User: How can an antibody grip a site that mixes positive, negative and oily side chains? My target is a Flavobacterium thiosulfate sulfurtransferase, possibly one domain of it.

Target: MKSKILFSTIFFFTLFFSYAQIKTVEVNAFAKEIKTTQKPQILDVRTPEEFAGGHIDNAANIDWQNENFVKNTEKLDKNKPVYVYCRSGKRSLKASEKLEELGFKKIYNLDGGYLQWNAESTKTAK

Starting antibody Fv: VH: EVQLQQSGAELVRPGASVKLSCTASGFTYTISFAHWVKQRPEQGLEWIGRIYLREGFTRYAPKFQDKATITADTSSNTAYLQLSSLTSEDTAVYYCTRFFLVDPTDLAYWGQGTTLTVSS VL: DIQMTQTTSSLSASLGDRVTISCRASQDIDNDLNWYQQKPDGTVKLLIYYASKLHSGVPSRFSGSGSGTDYSLTISNLEQEDIATYFCQQDLMVPFTFGGGTKLEIK

A model of the two together, with the target as the first chain:
């Protein structure tokens, strides 16, 4: 008959400092990060109507306000950076927090959204 | 519910610096901004800048870019406004306002204001 | 910078009146507009955000409307506690500028 002695549990308190998975950046830094990333995952979380009116090249449109937002992000690679924007930066911050909850490792949020992106594009000679 | 407390009135000399504080409590929201607003009787309300508390990401009005420095201490839920090279033009009431982006609504609260007097 | 204009700086009305305060933006702000109330003691509260959404705890006699560059705050059935200065603010683009304010007085 084997008797098991109850051992006191060795409790490892690993203090994980919250690693910031979301980085909010201004338009010039956002553009630089995209340019230096191979096949960047660019996510436009605006409505389809807003997207059709103009968007960042190669962006995928996944509407934050759509009830299927979580399901629609399943095709994205959670281990690669995702570059998230909306019209002004508010919806994309909310979407970024959801993506972090879903396990995305690195999320870039565009401060000022497409409005700032578009304004900066108009300033520069083409 | 959400409670905002700003630091007390300040009387300072020209050329000095001052650091004002704004502490928030009574919430669990994760997306939190602090904005600073200047009010002079004849100038109305002027937006100084904001900080996203989680990241420390700041934006400033161009007018205040070289005057103001906004910082935060997330552990105490405190935002700070530092004003440098003070002049009589800096005499004003300074408000802290805290914005929370919460689905489906947004919430905002204002502190009581801090009076800064810059006098020789 | 986006300029916010409240052409009426002062407004007098009677208790029970319906009051409309106007705010104009120098460019389309796509409903990114807030309305604030500043009481005489300096207390400030958000009333309306995103042009028409009522902030938590604000009486339903307050309403916001408008689009593009033209926005309004309406106070129905004016009460004594509504004595205040009302400010609009755009929060579309930094700097998030305020209107000059409209001081509401009760006759």
């Amino acid at each position: 008959m084997k008797s098991k002695i109850l051992f006191s549990t060795i409790f490892f308190f690993t203090l994980f400092f919250s690693y910031a998975q979301i980085k909010t950046v201004e338009v010039n830094a956002f553009a630089k990060e995209i340019k230096t990333t191979q096949k960047p995952q660019i996510l436009d979380v605006r409505t389809p109507e807003e997207f059709a009116g103009g968007h960042i090249d190669n962006a995928a449109n996944i509407d934050w306000q759509n009830e299927n937002f979580v399901k629609n992000t399943e095709k994205l690679d959670k281990n690669k950076p995702v570059y998230v924007y909306c019209r002004s930066g508010k919806r994309s911050l909310k979407a970024s927090e959801k993506l972090e909850e879903l396990g995305f490792k690195k999320i870039y949020n565009l401060d000022g959204g497409y409005l700032q992106w578009n304004a900066e594009s108009t300033k520069t000679a083409k | 519910e959400v409670q905002l407390q700003q630091s007390g009135a300040e009387l300072v000399r020209p050329g000095a610096s001052v650091k004002l504080s704004c502490t928030a409590s009574g919430f669990t929201y994760t997306i939190s901004f602090a904005h600073w607003v200047k009010q002079r009787p004849e100038q109305g309300l002027e937006w100084i800048g904001r900080i996203y508390l989680r990241e420390g990401f700041t934006r400033y009005a161009p007018k205040f870019q070289d005057k103001a420095t906004i910082t935060a201490d997330t552990s105490s839920n405190t935002a700070y406004l530092q004003l440098s090279s003070l002049t009589s033009e800096d005499t004003a009431v300074y408000y802290c306002t805290r914005f929370f982006l919460v689905d489906p609504t947004d919430l905002a609260y204002w502190g009581q204001g801090t009076t800064l007097t810059v006098s020789s | 910078d986006i300029q916010m204009t409240q052409t009426t700086s002062s407004l007098s009305a009677s208790l029970g009146d319906r009051v409309t305060i106007s705010c104009r933006a120098s460019q389309d702000i796509d409903n990114d507009l807030n309305w604030y109330q500043q009481k005489p003691d300096g207390t400030v509260k958000l009333l309306i955000y995103y042009a028409s959404k009522l902030h938590s705890g604000v009486p339903s006699r307050f309403s916001g409307s408008g689009s593009g560059t033209d926005y309004s705050l309406t106070i129905s059935n004016l009460e004594q506690e509504d004595i205040a200065t009302y400010f609009c603010q755009q929060d579309l683009m930094v700097p998030f500028t305020f209107g000059g304010g409209t001081k509401l007085e009760i006759k």

Advisor: It must pair charges while covering the hydrocarbon between them. The target presents basic Arg87, Lys90 and Lys94, acidic Glu97, Glu100 and Asp111, and nonpolar Leu93. Every structure and effect here comes from a computed model of the interface, not from measurement. Numbering is sequential along each chain, with antibody residues marked heavy or light.

User: The first round makes heavy I31Y, R54K and V102A. Heavy Ile31 rests on target Leu93, Lys94 and Glu97, heavy Arg54 meets Ile22 and Glu100, and heavy Val102 grazes Lys94. Does the binder hold on any differently?

Advisor: Yes, its predicted hold is far weaker. No reliable pose emerges. A crowded ring or a shortened reach to Glu100 could be responsible.

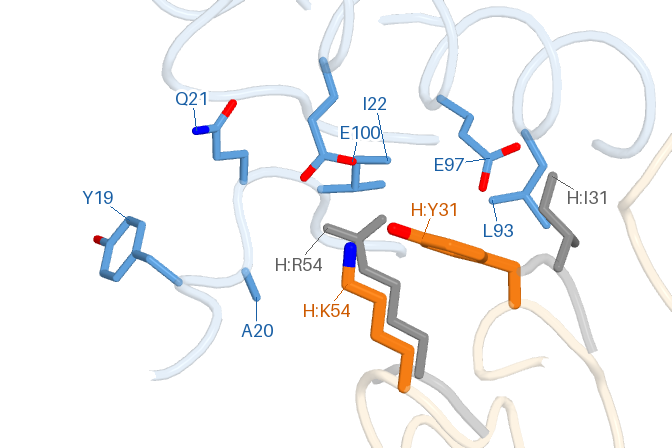
Heavy I31Y and R54K are overlaid on the parent pose near target Ile22, Leu93, Glu97 and Glu100, with old side chains gray, new ones orange and target residues blue. The close-ups each come from a single predicted structure, whose polar contacts are dashed; the description keeps to bonds found in a majority of the models.

User: Would binding suffer with heavy I31D and D106F plus light D30N and D91A? Besides changing heavy Ile31, these replace aspartates paired with target Lys94, Arg87 and Lys90, respectively.

Advisor: Yes, predicted binding suffers greatly. The antibody's placement is uncertain, plausibly because the basic patch loses so many acidic partners.

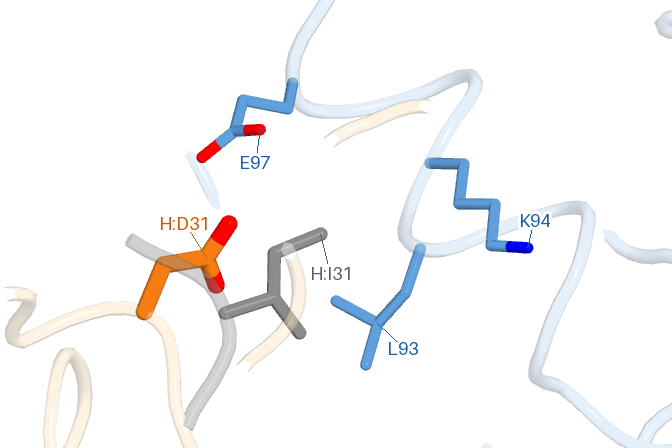
Heavy I31D is overlaid on the parent pose beside target Leu93, Lys94 and Glu97.

User: Estimate the effect of heavy L101K with light I29L and L92F. Heavy Leu101 lies against target Lys90 and Leu93, light Ile29 has no stable contact, and light Leu92 meets Leu115.

Advisor: They likely impair binding severely. There is no dependable pose, but a new lysine beside Lys90 could be repelled.

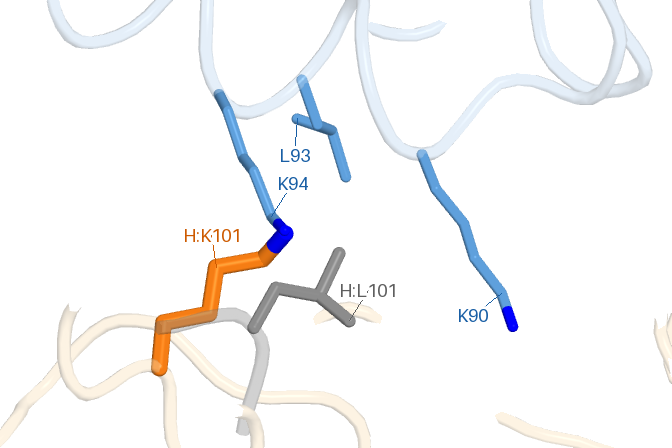
Heavy L101K is overlaid on the parent pose near target Lys90, Leu93 and Lys94.

User: Do heavy Y52F, R54V and L101P change the hold? Heavy Tyr52 and Leu101 both cover target Leu93, while heavy Arg54 pairs with Glu100.

Advisor: Yes, the modelled hold drops sharply, leaving no clear pose. Valine cannot form that salt bridge, phenylalanine lacks the hydroxyl, and proline may bend the loop, so any could contribute.

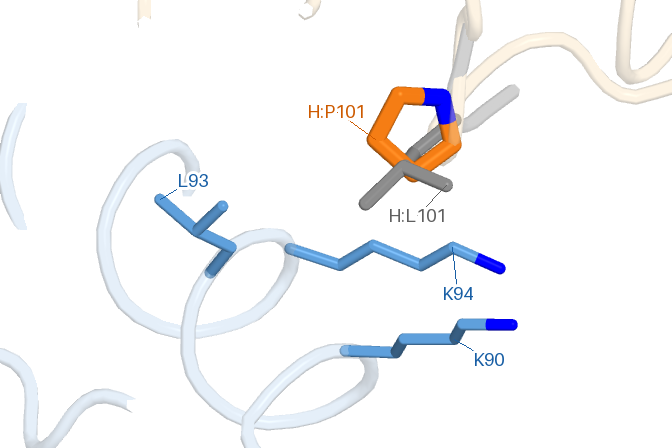
Heavy L101P is overlaid on the parent pose near target Lys90, Leu93 and Lys94.

User: Would heavy F33E and E55D with light S52N hurt binding? Heavy Phe33 touches target Leu93, heavy Glu55 lies along Lys23 and hydrogen-bonds to Thr24, and light Ser52 has no lasting contact.

Advisor: No, predicted binding improves, and this becomes the parent sequence. Heavy Asp55 keeps the bonds to Thr24, including its backbone, heavy Glu33 brushes Lys90, and light Asn52 stays clear. Heavy Tyr52 now meets Thr24 and heavy Asp103 hydrogen-bonds to Trp64, while heavy Arg54 leaves Ile22. The shorter acid may fit the target strand better, though its effect is not isolated.

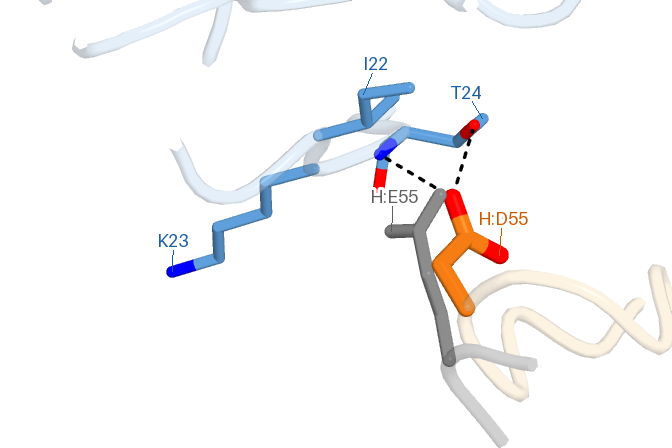
Heavy E55D is shown with target Ile22, Lys23 and Thr24.

User: What is your estimate for heavy Y52F and D55E with light D30H? Heavy Tyr52 and Asp55 both meet target Thr24, and light Asp30 pairs with Arg87.

Advisor: Binding is likely much impaired, and no trustworthy pose appears. Losing the acid at Arg87 may matter, as may losing the hydroxyl or restoring the longer glutamate.

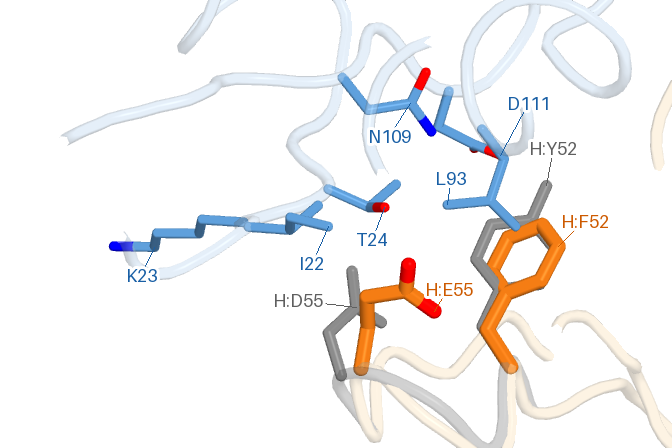
Heavy Y52F and D55E are overlaid on the parent pose near target Lys23, Thr24, Leu93 and Asp111.

User: With heavy I31N, Y52L and F57T, is the grip different? Heavy Ile31 touches target Leu93 and Glu97, heavy Tyr52 spans Thr24 and Leu93, and heavy Phe57 covers Thr24, Val25 and Asp111.

Advisor: Yes, it is predicted to be far weaker. The new contacts are unresolved, but removing both rings may leave the surface around Thr24 poorly covered.

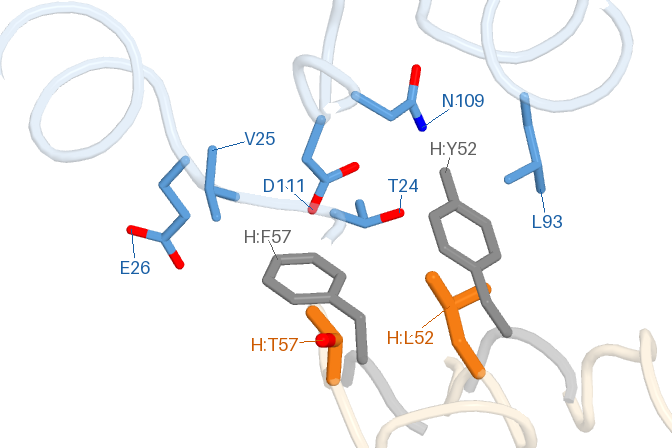
Heavy F57T and Y52L are shown with target Thr24, Val25, Leu93 and Asp111.

User: Would binding suffer from heavy I31L, D103E and L107P with light F96Y? Heavy Ile31 still touches target Leu93 and Glu97, and heavy Asp103 bonds to Trp64 and Lys94. The other two lack stable contacts.

Advisor: No, computed binding improves greatly, giving a new parent sequence. Heavy Glu103 only skims Gln65 and Lys94, and the other edited residues make no lasting contact, so their own contacts do not explain the gain. Heavy Phe100 now rests on Lys90 and heavy Val102 on Gln65, suggesting that their loop settles differently.

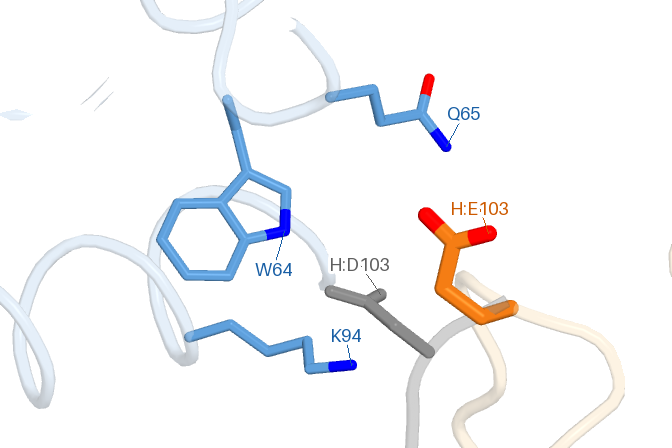
Heavy D103E is shown with target Trp64, Gln65 and Lys94.

User: Estimate the effect of heavy A34M, Y52H and A108G. Heavy Tyr52 sits against target Thr24 and Leu93, while neither alanine steadily touches the target.

Advisor: They likely improve binding, and all enter the parent sequence. Heavy His52 keeps the packing and adds a hydrogen bond to Thr24. Heavy Met34 and Gly108 stay off the target, while heavy Ser32 gains contact with Leu93 and a hydrogen bond to Glu97. A polar ring may suit this partly oily spot, though the indirect edits could also help.

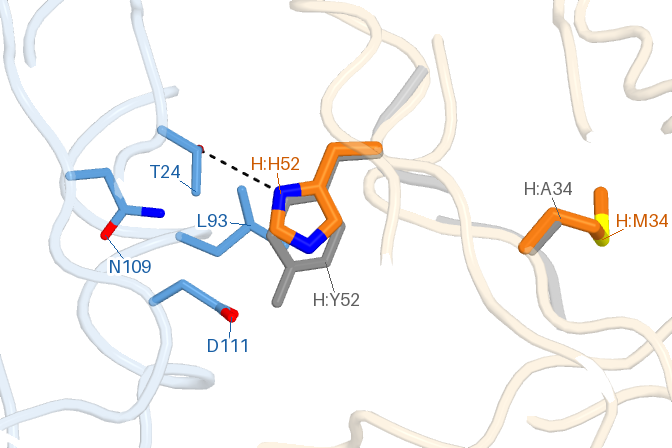
Heavy Y52H and A34M are shown with target Thr24, Leu93, Asn109 and Asp111.

User: Do heavy E33W, F57S and F100Q with light D30Y alter the hold? Heavy Glu33 grazes target Leu93, heavy Phe57 covers Thr24 and Asp111, heavy Phe100 meets Lys90, and light Asp30 pairs with Arg87.

Advisor: Yes, the predicted hold is far poorer, with no settled pose. Giving up aromatic packing and a salt bridge together is a plausible cause.

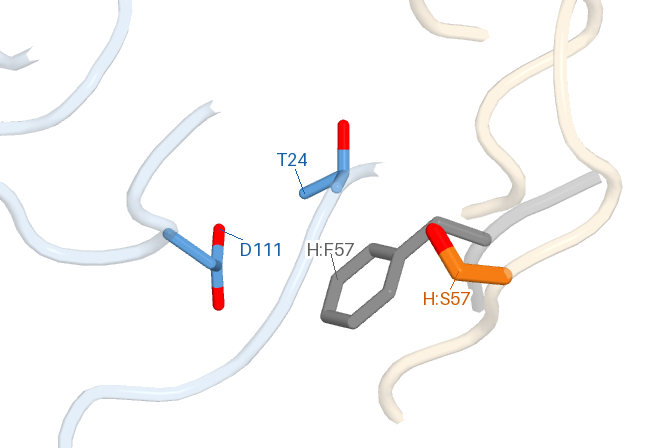
Heavy F57S is overlaid on the parent pose beside target Thr24 and Asp111.

User: Would heavy R59F and D106S with light D32E and Y50F harm binding? Heavy Arg59, heavy Asp106 and light Asp32 pair with target Asp111, Lys94 and Arg87, respectively, and light Tyr50 brushes Arg87.

Advisor: Yes, it is expected to suffer badly. The pose is unreliable, but both heavy edits remove charges that probably help align the antibody.

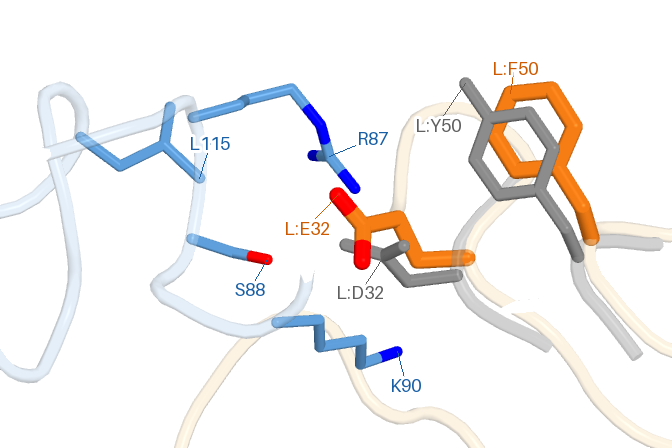
Light D32E and Y50F are overlaid on the parent pose near target Arg87, Ser88, Lys90 and Leu115.

User: How would you judge heavy F100W with light D32E and Y50W? Heavy Phe100 leans on target Lys90, while light Asp32 pairs with Arg87 and light Tyr50 skims it.

Advisor: They likely impair binding greatly. Light Glu32 bridges to both Arg87 and Lys90, and light Trp50 grazes Gln65, but heavy Trp100 loses steady contact and heavy Arg98 comes near Lys94. Lost packing and charge repulsion may outweigh the added pairing.

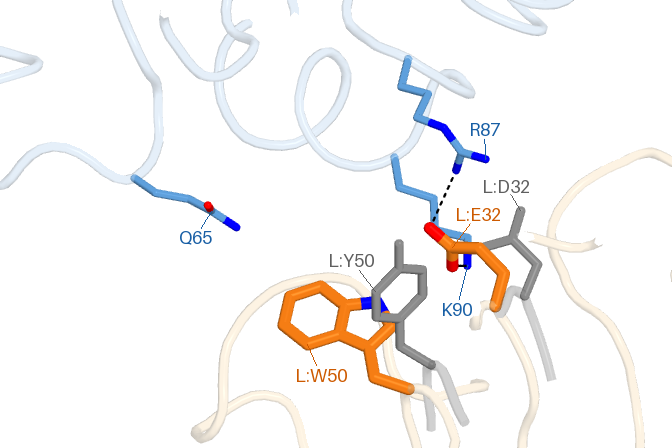
Light D32E and Y50W are shown with target Gln65, Arg87 and Lys90.

User: This round has heavy F100Y and V102L with light Y50F. Heavy Phe100 meets target Lys90, heavy Val102 nestles among Gln65, Lys90, Arg91 and Lys94, and light Tyr50 brushes Arg87. Does the hold change?

Advisor: Yes, the modelled hold falls steeply. Heavy Tyr100 scarcely reaches Lys90, heavy Leu102 keeps only Lys90 and Arg91, and light Phe50 still brushes Arg87. The heavy loop may fit too closely for slightly larger side chains.

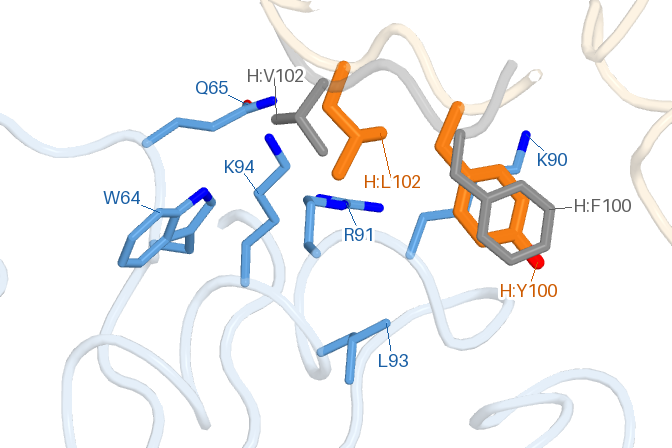
Heavy V102L and F100Y are shown with target Gln65, Lys90, Arg91 and Lys94.

User: Would binding suffer with heavy S32Y, R59G and F100V? Heavy Ser32 meets target Leu93 and Glu97, heavy Arg59 pairs with Asp111, and heavy Phe100 covers Lys90.

Advisor: Yes, predicted binding is far worse. Heavy Tyr32 lies on Lys94 and Glu97 without the hydrogen bond, heavy Gly59 and Val100 lose their partners, and heavy Arg54 leaves Glu97. A new salt bridge from heavy Glu103 to Lys94 apparently cannot compensate.

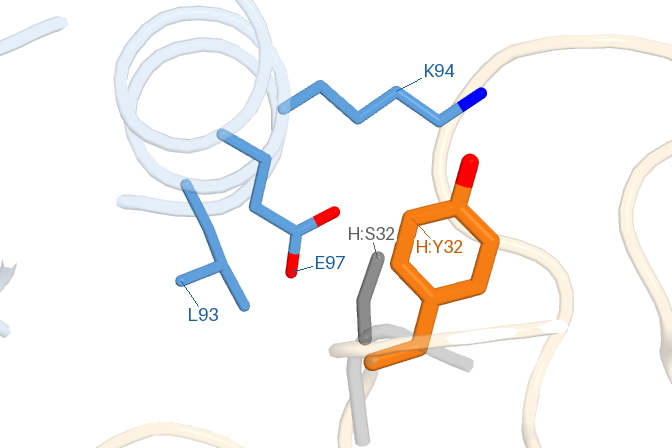
Heavy S32Y is shown with target Leu93, Lys94 and Glu97.

User: Which design is best overall?

Advisor: The parent sequence from round nine, predicted to bind far better than the start. It carries heavy I31L, F33E, A34M, Y52H, E55D, D103E, L107P and A108G, plus light S52N and F96Y.

Final design: VH: EVQLQQSGAELVRPGASVKLSCTASGFTYTLSEMHWVKQRPEQGLEWIGRIHLRDGFTRYAPKFQDKATITADTSSNTAYLQLSSLTSEDTAVYYCTRFFLVEPTDPGYWGQGTTLTVSS VL: DIQMTQTTSSLSASLGDRVTISCRASQDIDNDLNWYQQKPDGTVKLLIYYANKLHSGVPSRFSGSGSGTDYSLTISNLEQEDIATYFCQQDLMVPYTFGGGTKLEIK

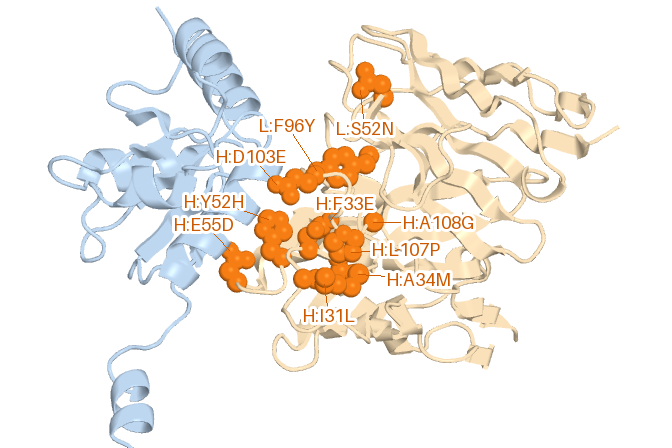
The final complex shows the target in pale blue and the binder in pale orange, with side chains changed from the start as orange spheres.

User: What does this target want from a binder?

Advisor: The predictions favor matched charges: light Asp30 and Asp32 at target Arg87, light Asp91 at Lys90, heavy Asp106 at Lys94, heavy Arg50 and Arg59 at Asp111, and heavy Arg54 at Glu100.

They also favor compact hydrogen-bonding groups, with heavy His52 and Asp55 at Thr24 and heavy Ser32 at Glu97. Close packing comes from heavy Phe57 over Thr24 and Asp111, and from heavy Phe100 and Val102 around Lys90.

They disfavor stripping those charges, removing the ring of heavy Phe57, resizing heavy Phe100, or replacing heavy Leu101 with lysine or proline. Because the edits come in groups, each preference remains an inference.